Engineer: The target is nuclear transport factor 2 from Oligohymenophorea: MNPAQTIAQQFLQQYYQTLMTNKMGLIQFYTDASHMTYGGQQHDGLKQINEKLESLAFQKIVYKIDDMDVQPGALENSLFIFVTGQLQMDDAETYKFSQSFQILPNGQGGLYVHNDIFRLVY

The starting nanobody, numbered sequentially along its chain, is: QLQLVESGGGLVQAGGSLRLSCTASGSAKIMGWFRQGPGKEREFVASIFIPSGSSYYADSVKGRFTISRDNAKNTLYLQMNSLKSEDTAVYYCAAFKTFVANEKNTHWGKGTRVTVSS

Modelled complex:
């Protein structure tokens, strides 16, 4: 497994585990430079992203990743990740989803989510 | 619980080399080096992602410094070549339990002093 795939796999494990166990903890993956598009609605920066995360009204969510595609980005240690999978909120129906991430260096030795595009697929 | 112990600092003439070491008592997602020069804020130097081995450098040290890790010894190294007086600082080993690495999620060593004489 190449370095980009290794980082992406670990990132997804941490991201979705955080989503399932502590939804508001997801904010740690973002900065004020981040952009989140959720179901076609744009949320920019920590305040709007935090408000969007708060608005998601579920007590339990279960994720299953079906496929993951990873490309190294133009910057050293940057990544583009595309995910398809399935999710179930509470006891509702299971939905297919897609999610894209651009992950960039944060200038402090780590990474952050610069772009996040999430969409349920009906 | 994660403890970091640096070594290898000292006095060196400009143009010289030093190798810093940092032994960790536990695991991390990213390990790295930061430094604080006289009268300056602490700044990022280099980091390495675990287990991928991908590394990231501040622009001021690219081409002169090399970060590496011995996984078996859980030891982080910083090879510093072509040292300049501007490299004079206390060098801190750092470990991050997440891939987003920020000051609140950082475990710090006590530091090792590097002095580059002209």
């Amino acid at each position: 497994m190449n370095p980009a795939q290794t980082i992406a796999q670990q990132f997804l494990q941490q991201y979705y585990q955080t989503l399932m166990t502590n939804k508001m903890g997801l904010i740690q993956f973002y900065t004020d430079a981040s952009h989140m598009t959720y179901g076609g609605q744009q949320h920019d920066g920590l305040k709007q992203i935090n408000e969007k995360l708060e608005s998601l009204a579920f007590q339990k969510i279960v994720y299953k990743i079906d496929d993951m595609d990873v490309q190294p980005g133009a910057l050293e240690n940057s990544l583009f990740i595309f995910v398809t999978g399935q999710l179930q909120m509470d006891d509702a129906e299971t939905y297919k989803f897609s999610q894209s991430f651009q992950i960039l260096p944060n200038g402090q030795g780590g990474l952050y989510v610069h772009n996040d595009i999430f969409r349920l697929v009906y | 619980q994660l403890q970091l112990v640096e070594s290898g600092g000292g006095l060196v003439q400009a143009g010289g080399s030093l190798r810093l070491s940092c032994t960790a008592s536990g695991s991390a997602k990213i390990m790295g080096w930061f430094r604080q020069g006289p009268g300056k804020e602490r700044e990022f130097v280099a980091s390495i992602f675990i287990p991928s081995g991908s590394s990231y450098y501040a622009d001021s040290v690219k081409g002169r410094f090399t970060i590496s890790r011995d996984n078996a010894k859980n030891t982080l190294y910083l090879q510093m070549n072509s040292l300049k007086s501007e490299d004079t600082a206390v060098y801190y080993c750092a470990a991050f339990k997440t891939f987003v690495a920020n000051e609140k999620n950082t475990h710090w060593g006590k530091g090792t002093r590097v002095t580059v004489s002209s």

Where does it sit?

Analyst: Against the target's helical residues P3, T6, I7, Q10 and F29, strand residues P105 and L111, and loops at N77 and N106 to G110. All structures and effects here come from computational prediction, not measurement.

Engineer: Binder P51 rests against target Q10. What does P51E do?

Analyst: It is predicted to be advantageous and becomes the parent, the design later substitutions build on. Glutamate adds a hydrogen bond to target Q10, though simply relieving proline's backbone constraint may be what helps.

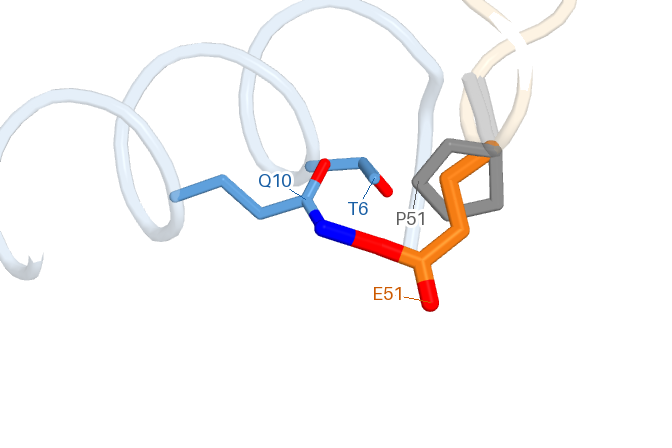
P51E, with the old side chain gray, the new one orange, and target T6 and Q10 blue. Only one of the repeated predictions is pictured each time, with dashes for its possible hydrogen bonds; the text counts only contacts that most of the models share.

Engineer: And S52Q/Y56T/F99L/V100Q? On the target, these positions respectively touch the P3 helix, the P105 region, Q10 and F11, and Q28 and F29.

Analyst: A far weaker binder is expected. The variant cannot be placed reliably, and no single substitution can be blamed.

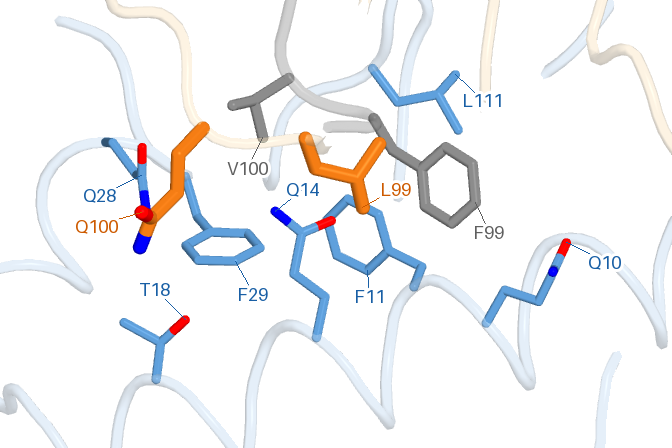
V100Q and F99L laid onto the parent's pose, near target Q10, F11, Q28 and F29.

Engineer: What about F99I? The phenylalanine contacts target Q10 and F11, and its backbone hydrogen-bonds to target Q14 and L111.

Analyst: This is expected to be a stronger binder and is carried forward. The contacts are unchanged, so they don't explain the gain; isoleucine may fit the space more comfortably than a ring.

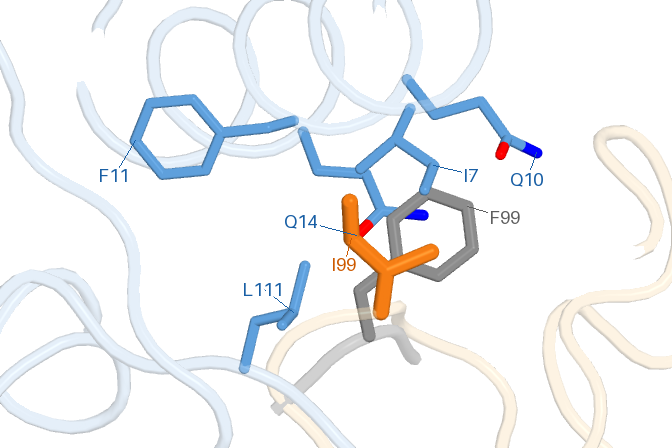
F99I among target Q10, F11, Q14 and L111.

Engineer: Then I99A, starting from those same contacts?

Analyst: It is predicted to be severely damaging. The backbone bonds survive, but packing against target Q10 and F11 disappears, and binder E51 loses its hold on that glutamine. Alanine is probably too small to fill the site.

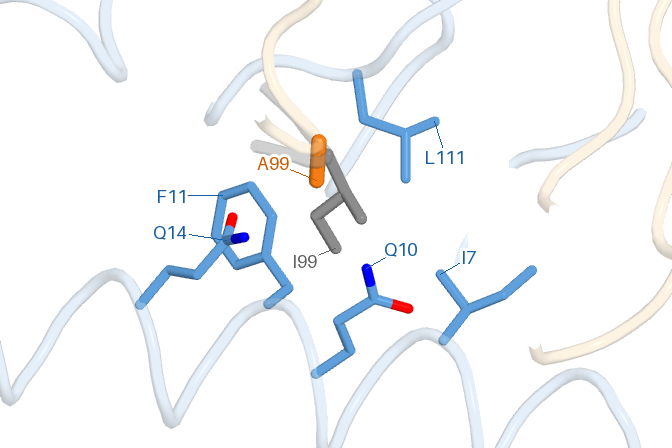
I99A among target Q10, F11, Q14 and L111.

Engineer: Binder I30 grazes target G109 and G110. How does I30G fare?

Analyst: It is predicted to be tolerated, with no gain, so the parent stays. Glycine makes no lasting contact, suggesting the isoleucine contributes little.

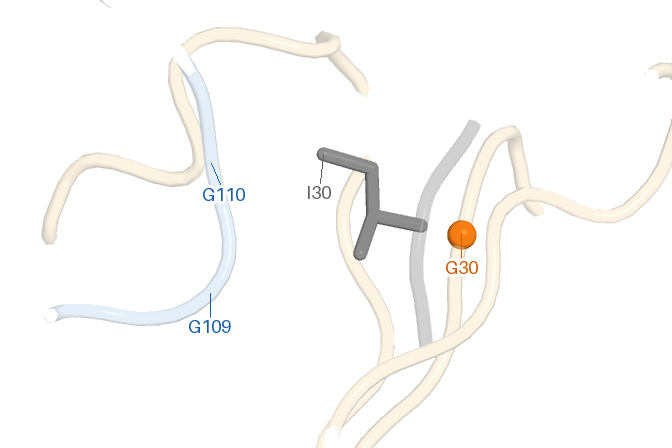
I30G beside target G109 and G110.

Engineer: S52V? The serine nestles against target P3, T6 and I7.

Analyst: Expect a weaker binder. Valine touches the same residues, but binder F49 loses target G110 and binder E51 loses its packing with target Q10. The branched side chain may crowd the helix.

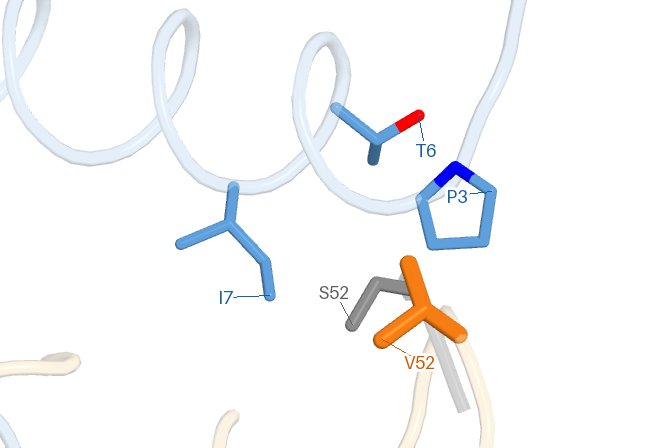
S52V against target P3, T6 and I7.

Engineer: Binder A101 hydrogen-bonds through its backbone to target N106. What of A101S?

Analyst: Predicted binding is about the same, and the parent is retained. Serine also bonds to target N106, apparently an even exchange.

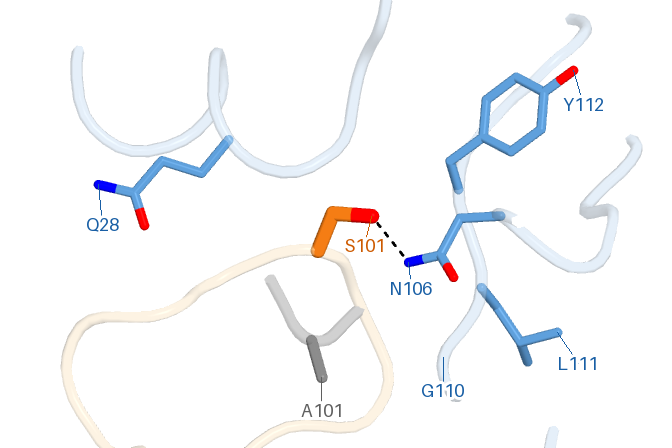
A101S near target Q28, N106 and L111.

Engineer: E51R reverses a charge where glutamate touches target T6 and hydrogen-bonds to target Q10. Does it matter?

Analyst: The substitution is predicted to be tolerated, though it isn't kept. Arginine lies against both residues without the hydrogen bond, so neither that bond nor the negative charge seems essential.

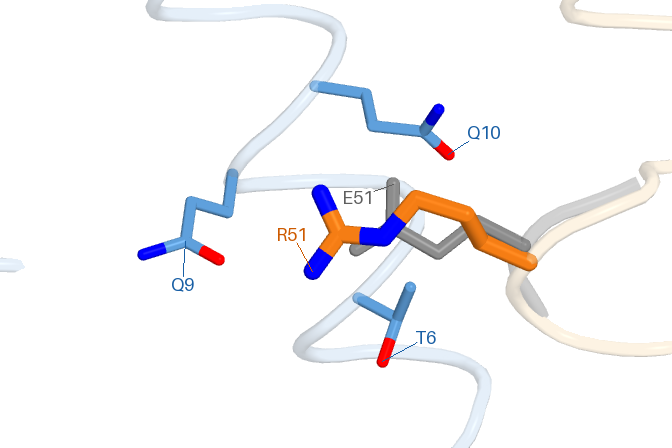
E51R beside target T6, Q9 and Q10.

Engineer: And F49L, where the ring meets target I7, G110 and L111?

Analyst: A comparable binder is expected, leaving the parent unchanged. Leucine keeps only target I7, so a smaller hydrophobic side chain appears sufficient.

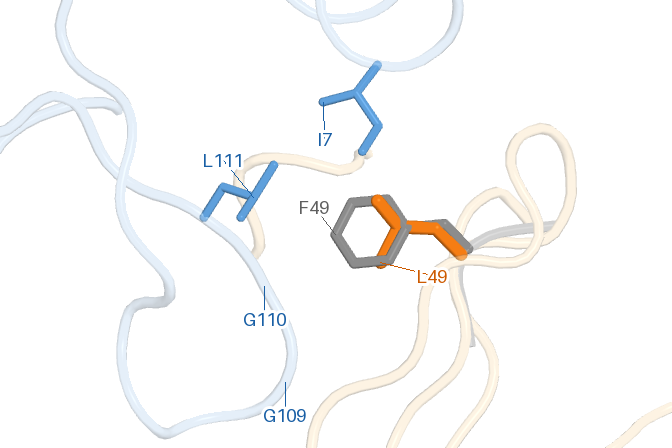
F49L near target I7, G110 and L111.

Engineer: What about E51A/S52G/F96Y/K97Q? Binder E51 and S52 lie along the target's P3 to Q10 stretch, while binder F96 and K97 brush target Q108 and Q14, respectively.

Analyst: Together they are predicted to be very damaging. Tyrosine gains a hydrogen bond to the backbone of target Q108, but alanine and glycine hardly reach the helix. Lost helix packing is a plausible cause, though it isn't isolated.

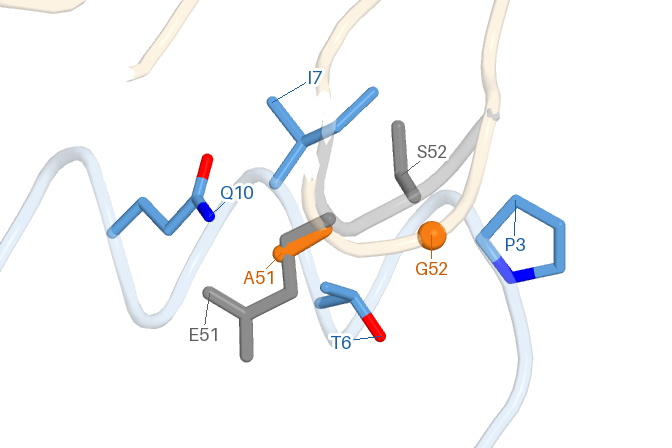
S52G and E51A along target P3, T6, I7 and Q10.

Engineer: I99L/N102S? The isoleucine sits against target Q10 and F11, and the asparagine hydrogen-bonds to target Q28.

Analyst: The pair is predicted to be advantageous and becomes the parent. Leucine preserves isoleucine's contacts, serine gives up the bond, and binder F96 now meets target G109. A subtle repositioning may help, but neither substitution can take sole credit.

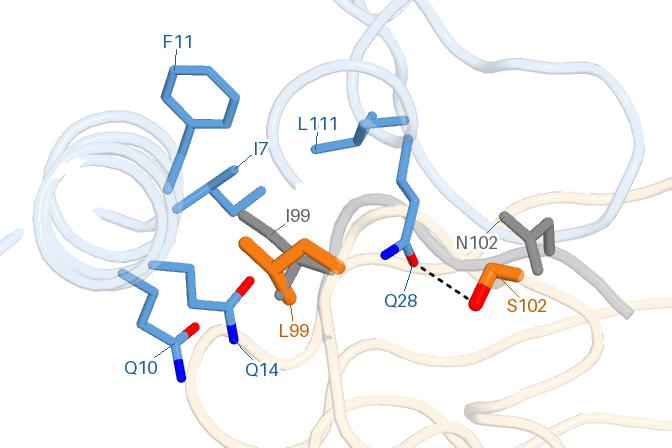
I99L and N102S with target Q10, F11, Q14 and Q28.

Engineer: Binder Y56 contacts target N77, P105 and L111, and binder T98 skims target Q14. What does Y56V/T98Q do?

Analyst: It is expected to be a much weaker binder, with no dependable placement. Losing tyrosine's broad packing surface is the likelier cause, although T98Q may contribute.

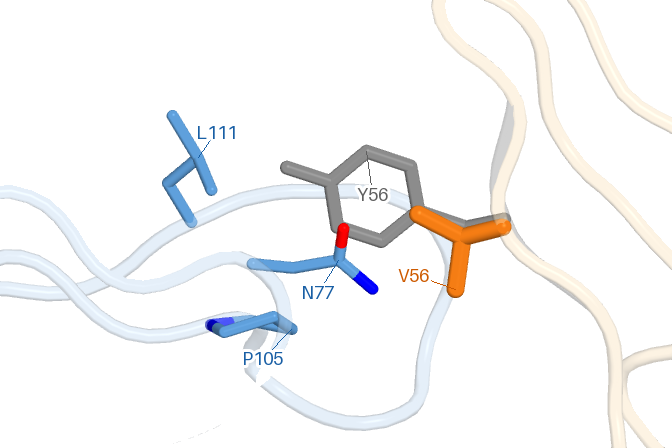
Y56V laid onto the parent's pose, near target N77, P105 and L111.

Engineer: And F96V/K97R? The phenylalanine leans on target G109, while the lysine just reaches target Q14.

Analyst: This pair is predicted to be highly damaging. Valine has no stable target contact, and arginine stays marginal. Binder F49 also shifts from target I7 to G110, so the ring at binder position 96 may help organize the binding face, though the substitutions' effects can't be separated.

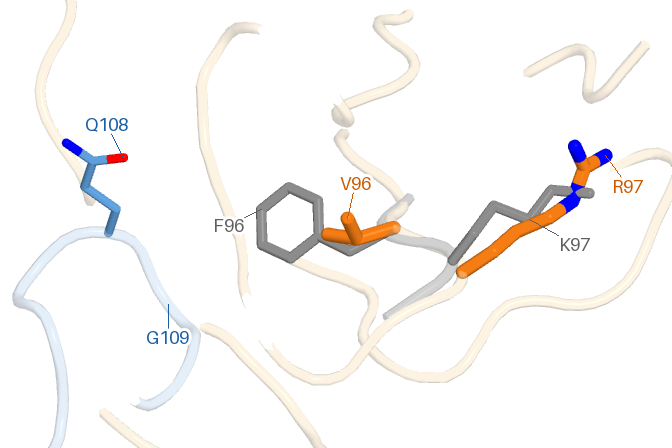
F96V and K97R with target Q108 and G109.

Engineer: Consider S47I/S52T/S54P/L99F. Binder S47 hydrogen-bonds to the backbone of target G109. Binder S52 and, faintly, S54 touch target P3 and I7, and binder L99 meets target Q10 and F11.

Analyst: The prediction is a far weaker binder whose position is uncertain. Crowding is plausible, since a branched residue at 52 and phenylalanine at 99 are each disfavored in earlier comparisons.

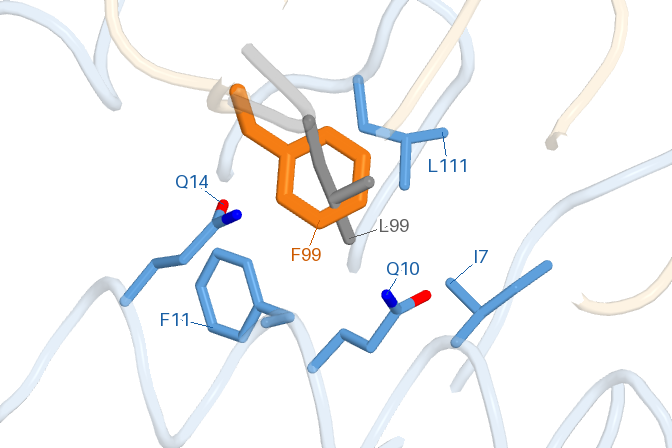
L99F laid onto the parent's pose, among target Q10, F11, Q14 and L111.

Engineer: What about K29F/K97D/L99I/S102N? Both lysines graze target Q14, binder K29 also brushes target Q10, the leucine contacts target Q10 and F11, and the serine skims target Q28.

Analyst: This variant is expected to be a stronger binder and becomes the parent. Binder F29 settles against target Q10, while binder I99 contacts target F11, Q14, F29 and L111. Binder N102 regains its bond to target Q28, and the aspartate stays peripheral. Broader hydrophobic packing may explain the gain, which belongs to the whole set.

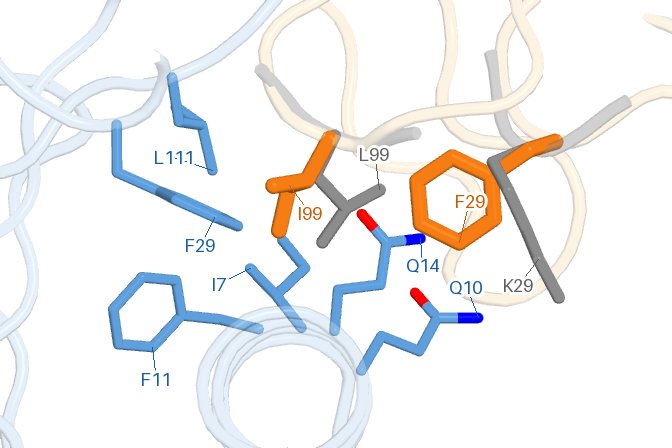
L99I and K29F with target Q10, F11, Q14, F29 and L111.

Engineer: V100N? Valine lies against target Q28 and F29, with a backbone bond to target N106.

Analyst: That is predicted to be damaging. Asparagine keeps the backbone bond and adds a hydrogen bond to the main chain of target Q28, but loses the packing. This partly aromatic patch probably prefers a nonpolar partner.

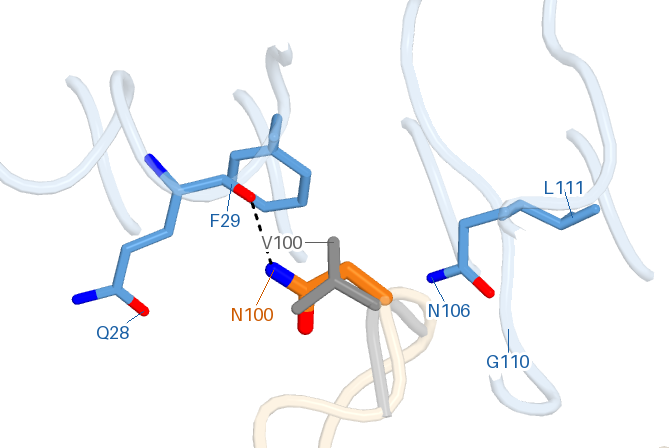
V100N near target Q28, F29 and N106.

Engineer: How about S47H/E51T? The serine bonds to the backbone of target G109, and the glutamate touches target T6 and bonds to target Q10.

Analyst: A much weaker binder is expected, and its contacts can't be trusted. Since position 51 accepts arginine, histidine crowding the target loop is the more likely explanation, but remains unproven.

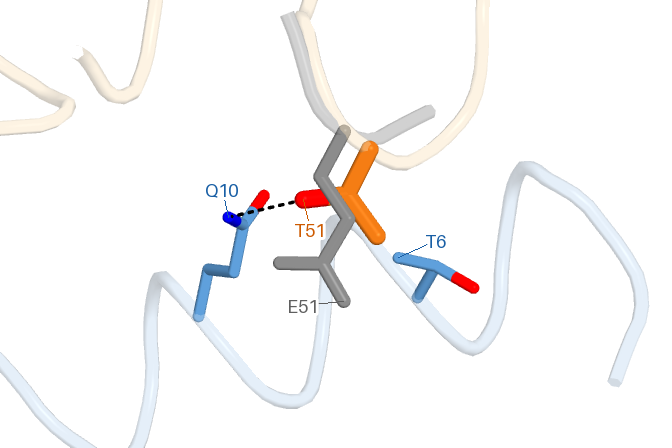
E51T beside target T6 and Q10.

Engineer: And S47G/S54D/I99V/V100L? Binder S47 holds target G109, binder S54 brushes target P3 and I7, and binder I99 and V100 cover the patch around target F11 and F29.

Analyst: The combination is predicted to be severely damaging. Aspartate gains packing with target P3 and I7, and leucine keeps position 100's contacts. However, glycine releases target G109, valine loses packing with target F29 and L111, and binder Y56 leaves target P105 and L111. Any of these losses could contribute.

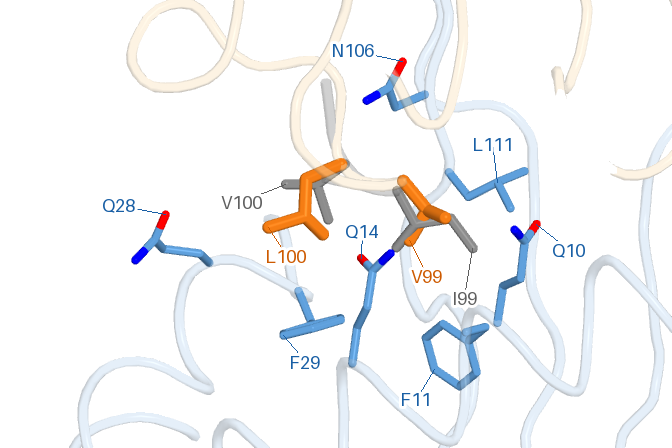
I99V and V100L with target F11, Q14, Q28, F29 and L111.

Engineer: Which design ranks best overall?

Analyst: The one carrying K29F/P51E/K97D/F99I relative to the start. It has a confidently modelled interface and is expected to be a far stronger binder than the starting nanobody: QLQLVESGGGLVQAGGSLRLSCTASGSAFIMGWFRQGPGKEREFVASIFIESGSSYYADSVKGRFTISRDNAKNTLYLQMNSLKSEDTAVYYCAAFDTIVANEKNTHWGKGTRVTVSS

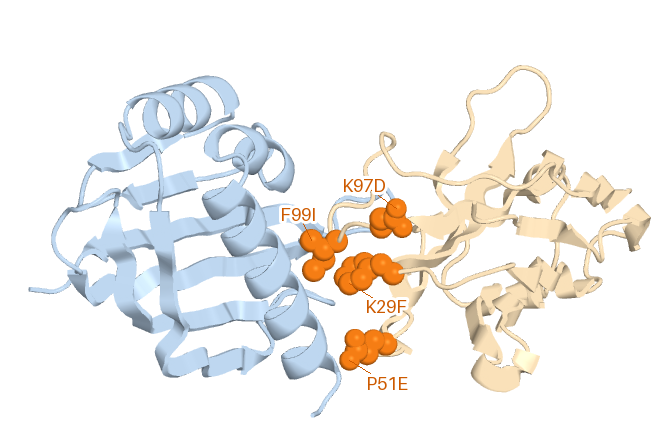
The final complex, with the target pale blue, the binder pale orange, and side chains differing from the start as orange spheres.

Engineer: So what does this target want from a binder?

Analyst: The predictions favor isoleucine or leucine at binder position 99, filling the space by target F11 while the backbone bonds to target Q14 and L111. Next door, they favor nonpolar V100 against target Q28 and F29. Binder position 52 suits a small serine against the helix, and position 51 a long polar side chain of either charge.

Evidence from combined substitutions, which is less certain, supports binder S47 at target G109, binder Y56 over target P105 and L111, and phenylalanines at binder positions 29 and 96. Binder positions 30, 49 and 101 have some latitude. The predictions argue against shrinking position 99 to alanine, putting a branched residue at 52, or trading position 100's packing for a hydrogen bond.